The chemical problem at this site is how to cover exposed aromatic and aliphatic side chains without stranding the polar and charged groups among them. The surface combines helical stretches with a loop, and it belongs to a protein from Candidatus Colwellbacteria that contains a signal transduction histidine kinase dimerisation/phosphoacceptor domain. The binder is a nanobody.

Target sequence: MENPGEGQEDHLRVLKHNLKTPLTVVKGYLSFWKNDSNLRFPPKKQKEFVMKALENAEKLEELINTTFEEIMKDYEKKENKVI

Starting nanobody: QVQLVESGGGLVQAGGSLRLSCAASGNVSRIIYAGWYRQTPGSQRELVATIYFEDDTDAGNTNYVDSVKGRFTISGDNAKNTVYLQMSSLKPEDTAVYYCNLFILLRDSGAPFRYWGQGTQVTVSS

Modelled complex:
Amino acid sequence: MENPGEGQEDHLRVLKHNLKTPLTVVKGYLSFWKNDSNLRFPPKKQKEFVMKALENAEKLEELINTTFEEIMKDYEKKENKVI
Amino acid sequence: QVQLVESGGGLVQAGGSLRLSCAASGNVSRIIYAGWYRQTPGSQRELVATIYFEDDTDAGNTNYVDSVKGRFTISGDNAKNTVYLQMSSLKPEDTAVYYCNLFILLRDSGAPFRYWGQGTQVTVSS
């Protein structure tokens, strides 16, 4: 006997973790500028931190788009089976 | 989780020297950037020195406030996840609680976060 609610719950937990990972990196690098003395280090390192935040924002965007496409495919399959 | 342990404070005569240490342990991949701050009663915490580390080395770019230039040296040992403040030619006005502030790359997430030490007292007698 199958428990579909438990399978969906585990999938949602994995999805939440996967979305939060790049977001956590974005917030971490940007949080550097919350301290008023942070502007004293070299521009090269500041650019590096910004670029790492941007890379992870792009990863998050792609993950969101991929997840939405998967959801829409599943919705279309259920609609086709209900006839 | 990350723990910081500061040490090396105490009482010293004017003209003397102290070396402060700030060691990070736990979920630590490396220290990216560090600062030492100090605070006297009734004042805001003020920056003393900063260092950022180049990848793969203990070498780094340092910066100091004018009042400590030539007397204090900030450095690090990334193998030990530790940052130091060597203080020389100490003056009574250097008396304060000293705090380390570390920007640490976490091992488990690859994300950086900021951590503060608990503070260590430095007292310079005349």

Structures and outcomes are computed rather than measured, with each effect inferred by comparing predicted interfaces. Numbering runs sequentially along each chain, not by an antibody scheme. Each round modifies the best design so far, which I call the parent sequence.

## Round 1: Y52K + F113L

The binder's Y52, in CDR2, lies against target F41, P42 and K45, while F113 in CDR3 has no steady contact. Engineered into the parent sequence, the pair is predicted to leave binding about the same, and it is not kept.

The pose shifts. K52 rests on target L39, R40 and F41 and hydrogen-bonds to the R40 backbone, while L113 grazes target T24. Other contacts come and go, so gains and losses plausibly cancel.

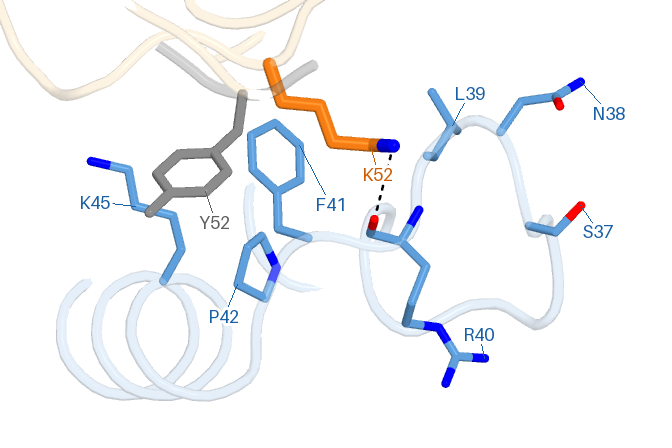
Y52K near target L39, R40, F41, P42 and K45, with the old side chain gray, the new one orange and target residues blue. Here and below, any dashes link polar atoms that lie close in one sampled model; the text counts only contacts that most of the models share.

## Round 2: Y33F + F103W

Binder Y33 (CDR1) and F103 (CDR3) both contact target F32, and F103 also reaches target F49. Following these changes, the nanobody is expected to bind less tightly than the parent sequence.

No reliable pose emerges. Losing a hydroxyl or enlarging a ring could each upset this aromatic cluster, and I can't separate the two.

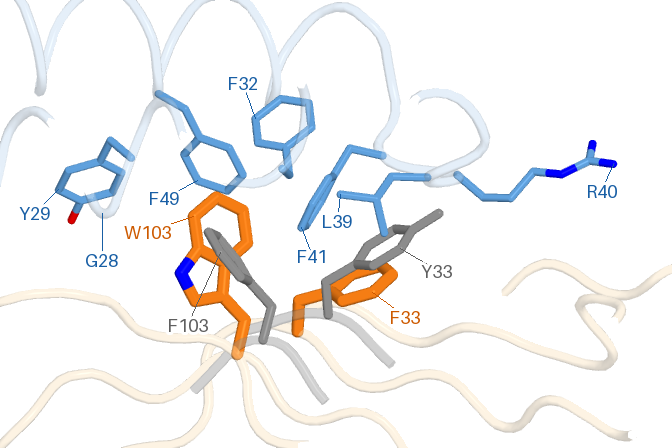
F103W and Y33F beside target Y29, F32, F41 and F49.

## Round 3: Y33I + R114L

Binder Y33 sits on the ring of target F32, and R114 in CDR3 hydrogen-bonds to that residue's backbone. When both changes are introduced, the modelled complex is weaker.

Its geometry is uncertain. Isoleucine lacks a flat aromatic face and leucine has no side-chain donor, so either could loosen the hold on F32.

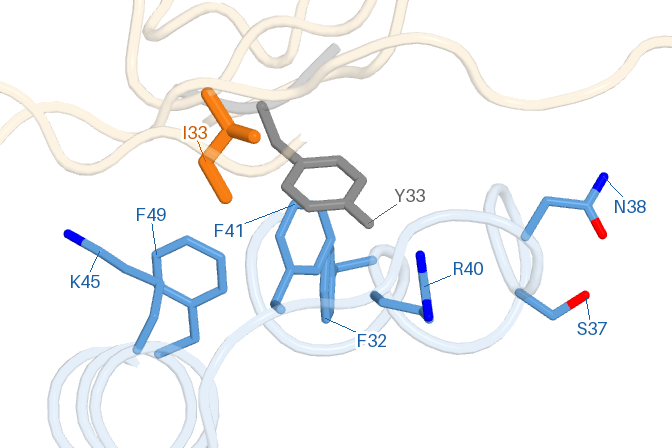
Y33I with target F32, N38, F41 and F49 nearby.

## Round 4: R114Q

Here only the binder arginine that bonds to the target F32 backbone is replaced. Bottom line on R114Q: poorer predicted binding.

The nanobody cannot be placed with confidence. Glutamine can donate hydrogen bonds but is shorter and neutral, which suggests that arginine's reach or charged tip matters.

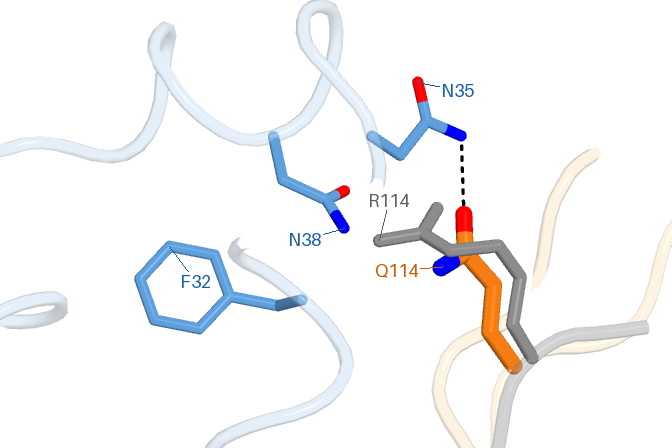
R114Q alongside target F32, N35 and N38.

## Round 5: N101D

Binder N101, at the base of CDR3, makes no lasting contact with the target. I'd call N101D a predicted loser for binding, relative to the parent sequence.

There is no dependable pose, and direct contacts don't explain the loss. The added negative charge might disturb how CDR3 sits.

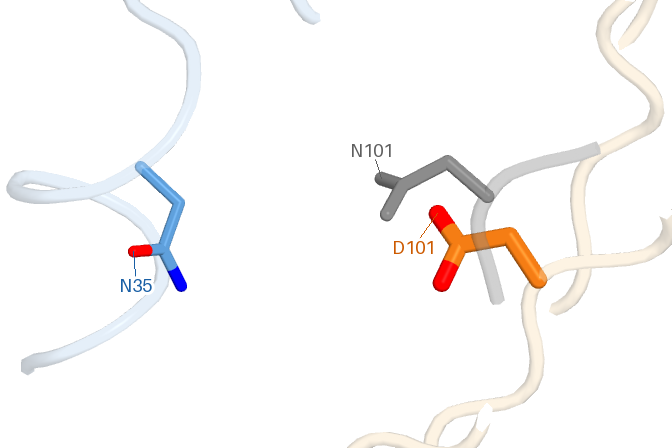
N101D and target N35.

## Round 6: Y33I

This time the binder tyrosine resting on target F32 is changed alone. What Y33I does to predicted binding is reduce it.

Again the placement is unresolved. This change is enough to hurt without R114L, probably because a short, branched side chain cannot replace tyrosine's ring and hydroxyl.

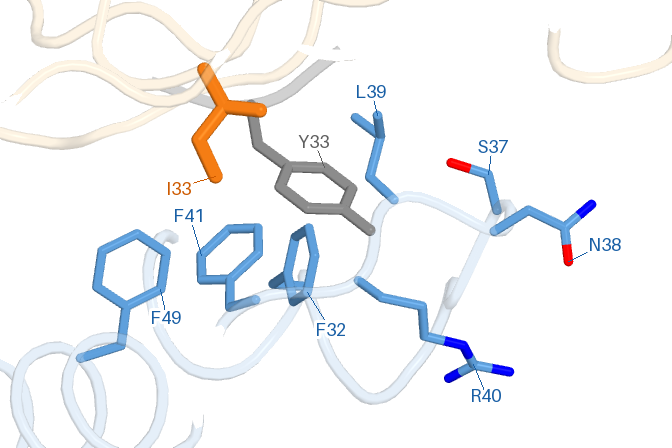
Y33I among target F32, N38, L39, F41 and F49.

## Round 7: I32L + S109N

Binder I32 in CDR1 leans on target F49, and S109 in CDR3 just brushes target V25. Engineered into the parent sequence, the two changes tighten predicted binding, and both carry forward.

L32 keeps F49 and adds target Y29, while N109 lightly touches target T21, T24 and V25. Leucine branches farther from the backbone than isoleucine, which may help it span both rings, though neither change is tested alone.

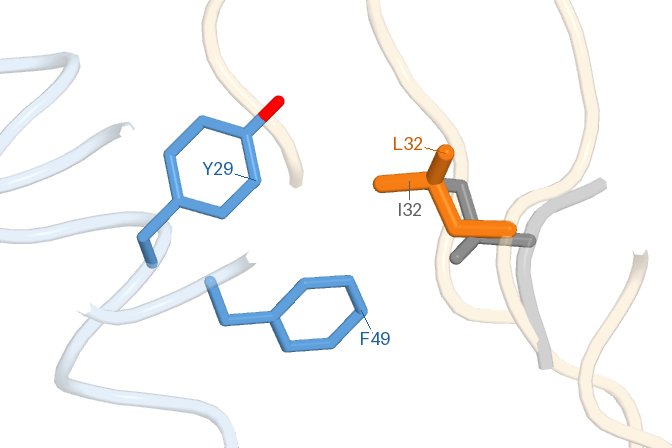
I32L next to target Y29 and F49.

## Round 8: D55E

Binder D55 in CDR2 skims target K45, and in the starting design it lies near the like-charged target E48. Following D55E, the nanobody is expected to bind more tightly, so this becomes the parent sequence.

E55 has no steady target contact. Elsewhere, binder N63 gains a hydrogen bond to the target R40 backbone, and binder L32 loses target F49. The longer side chain might let the charge escape E48, but the contacts don't establish a cause.

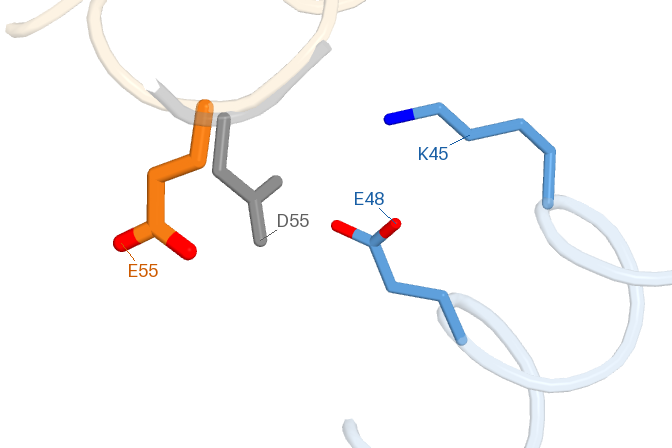
D55E with target K45 and E48.

## Round 9: G110Q + R114P

In CDR3, G110 grazes target V25 and Y29. R114 still bonds to the target F32 backbone and now also lies along target F32 and N35. When the pair is introduced, the predicted complex is much weaker.

No trustworthy pose remains. Proline removes arginine's donors and restricts the backbone, while glutamine adds bulk close to the helix. Either could be responsible.

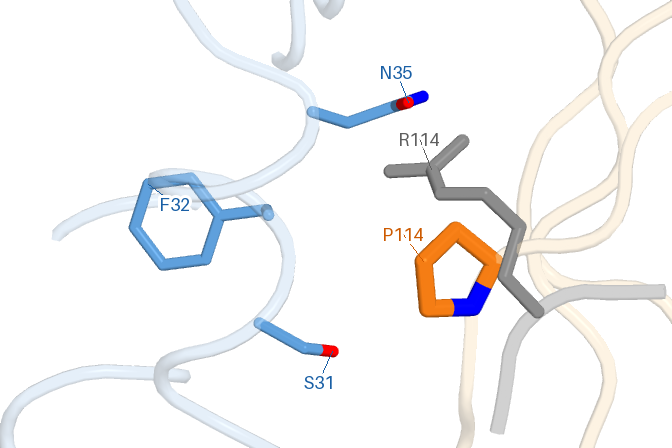
R114P near target S31, F32 and N35.

## Round 10: Y52F + R114F

Binder Y52 now contacts target F32, F41, P42 and K45 and hydrogen-bonds to target N38. R114 has its backbone bond and its packing on target F32 and N35. Bottom line on this pair: poorer modelled binding.

F52 retains F41, P42 and K45, and F114 retains F32 and N35, but both hydrogen bonds disappear. Binder Y33 also loses target F32, and binder L47 and N63 lose target L39. Given R114Q, I suspect the missing arginine, though it isn't isolated here.

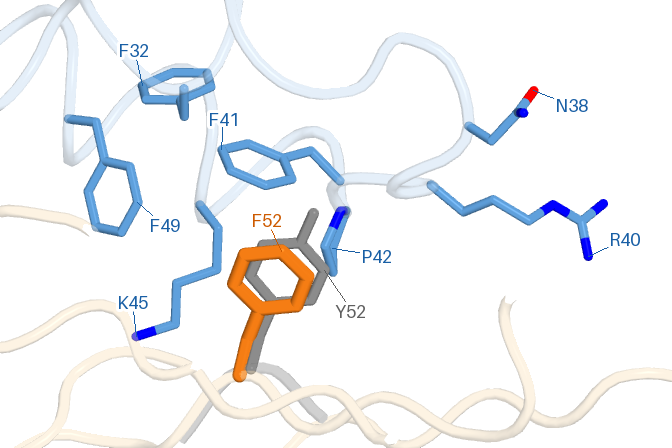
Y52F among target F32, N38, F41, P42 and K45.

## Round 11: L32S + N109Y

Binder L32 rests on target Y29, and N109 sits lightly against target T21, T24 and V25. I'd call this combination a heavy loser for predicted binding.

The variant has no convincing pose. Serine gives up hydrophobic cover for Y29, and tyrosine may be too large beside the helix, so the blame can't be assigned.

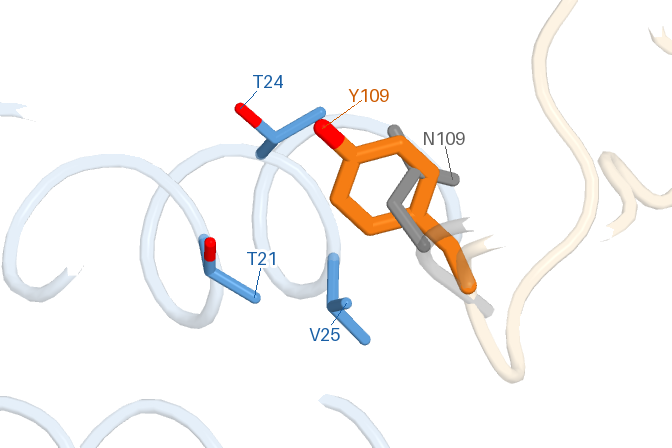
N109Y beside target T21, T24 and V25.

## Round 12: P112F + F113M

In CDR3, P112 fits against target G28 and Y29, and F113 now contacts target T24. What this variant does to predicted binding is reduce it sharply.

Its position on the target is uncertain. G28 has no side chain, leaving a shallow spot that probably suits compact proline better than phenylalanine. F113M may contribute too.

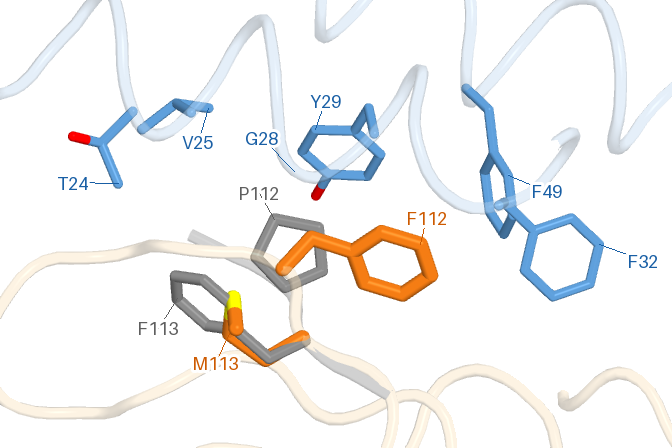
P112F and F113M near target T24, G28 and Y29, with the variant laid onto the earlier design's pose.

## Round 13: Y33W + F103L

Binder Y33 contacts target F32 and at this stage hydrogen-bonds to target N38, while F103 spans target F32 and F49. Engineered into the parent sequence, these changes greatly loosen predicted binding.

No clear pose is found. Compared with round 2, the extra bulk moves from position 103 to 33, and neither arrangement helps. The cluster appears sensitive to shape as well as hydrophobicity.

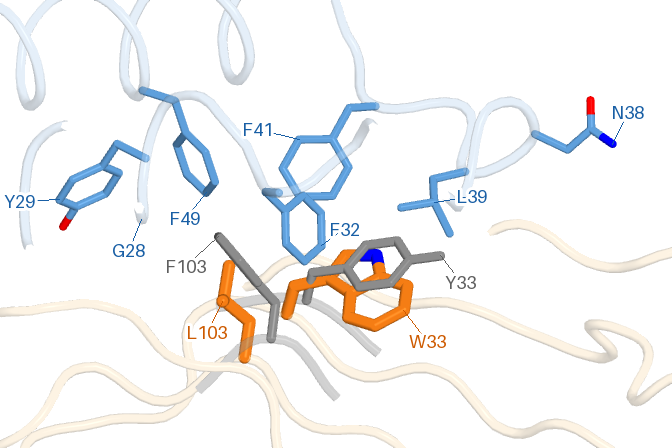
F103L and Y33W around target F32, N38 and F49.

## Round 14: Y52F + L105Q

Binder Y52 has its N38 hydrogen bond and its contacts with target F32, F41, P42 and K45. L105 in CDR3 only skims target Y29. Following these changes, the nanobody is expected to bind more tightly, and both join the parent sequence.

F52 gives up the hydrogen bond but keeps its packing and adds target L39, which binder Y33 now reaches too. Q105 still skims Y29. Binder N63 and V65 lose L39, and N63 loses its bond to the target R40 backbone.

Better nonpolar cover of L39 could explain the gain, as could a polar residue at the rim. Y52F also appears in round 10, so its value may depend on the accompanying change.

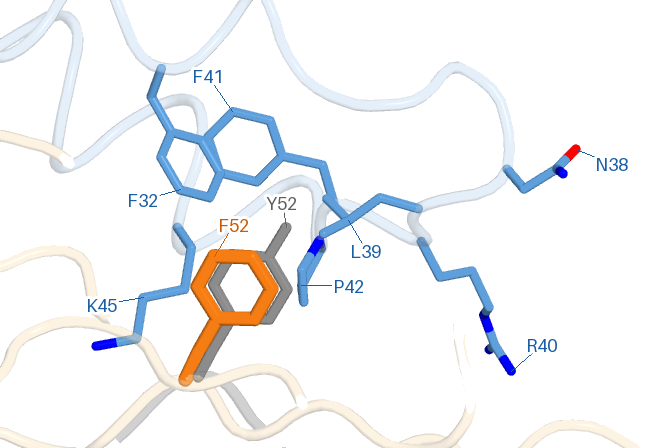
Y52F with target F32, N38, L39, F41, P42 and K45.

## Round 15: F113G

Binder F113 lies against target T24. When F113G is introduced, the computed complex is weaker than with the parent sequence.

G113 has no steady contact. Binder Y33 and F52 both lose target L39, although binder L47 picks up target N38 and R114 packs against target N35. Glycine probably costs both local packing and CDR3 stiffness. Leucine is tolerated in round 1, in a different background, so a ring may not be essential.

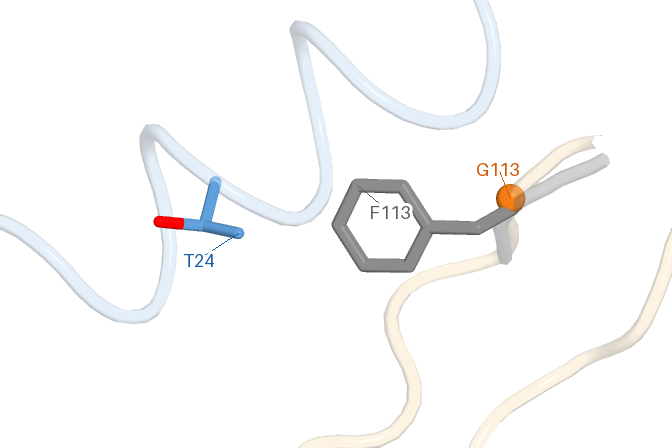
F113G and target T24.

## Round 16: P112G + R114A

Binder P112 covers target G28 and Y29, while R114 now rests on target F32 and hydrogen-bonds to target N35. Bottom line on this pair: far poorer predicted binding.

The nanobody adopts a different pose. The G112 backbone hydrogen-bonds to target T24 and K27, and A114 has no lasting contact. Those new bonds apparently cannot offset losing proline's fit and arginine's reach together.

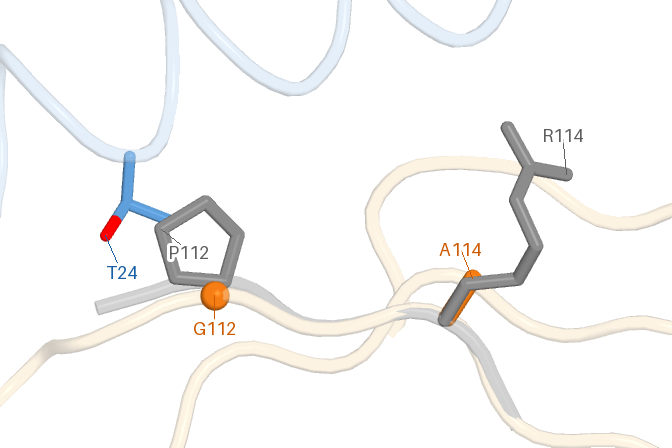
P112G and R114A with target T24, the old binder laid onto the new pose.

## Round 17: L32A + E54P

Binder L32 contacts target Y29, and E54 in CDR2 brushes target K45. I'd call this pair a big loser for predicted binding, so the parent sequence stays.

No pose is well supported. Alanine may be too short to cover Y29, while proline removes an acid near K45 and could distort CDR2. Their effects can't be separated.

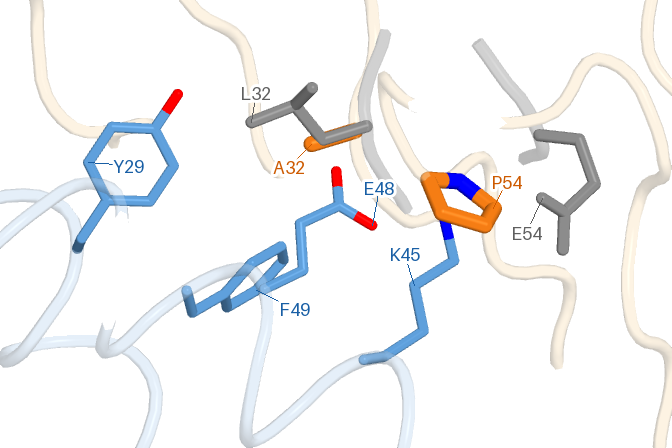
L32A and E54P near target Y29, K45, E48 and F49, with the variant laid onto the earlier design's pose.

## The resulting design

The best design comes from round 14 and carries I32L + Y52F + D55E + L105Q + S109N. Its predicted binding is far better than the start's, and its interface is modelled with confidence.

Final nanobody: QVQLVESGGGLVQAGGSLRLSCAASGNVSRILYAGWYRQTPGSQRELVATIFFEEDTDAGNTNYVDSVKGRFTISGDNAKNTVYLQMSSLKPEDTAVYYCNLFIQLRDNGAPFRYWGQGTQVTVSS

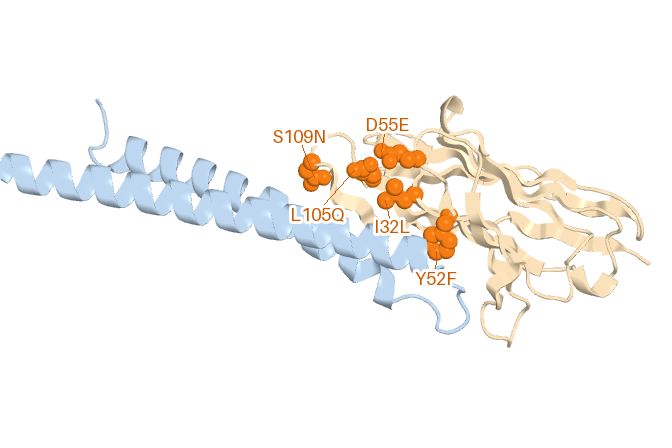
The whole final complex, with the target pale blue, the binder pale orange and side chains that differ from the start as orange spheres.

## What this target wants

The predictions favor an aromatic core around target F32, formed by binder Y33, F52 and F103. F103 extends it to target F49, and F52 to target L39, F41, P42 and K45. Binder F53 adds a backbone hydrogen bond to K45, while framework L47, N61 and N63 meet target L39, P42 and R40, respectively.

Along the helix, they favor leucine at binder 32 against target Y29, compact A111 over target T24 and V25, P112 against target G28 and Y29, and a substantial hydrophobic side chain at 113 against T24. Binder 114 appears to need arginine, which combines packing on target F32 with a hydrogen bond to target N35. At the rim, binder E55 is preferred to aspartate, and Q105 and N109 are at least compatible.

The clearest changes to avoid are Y33I, N101D, F113G and R114Q, each predicted to hurt alone. Every other variant replacing Y33 or R114 also fares worse. Shrinking L32 or replacing F103 or P112 looks risky too, though that evidence comes only from paired changes.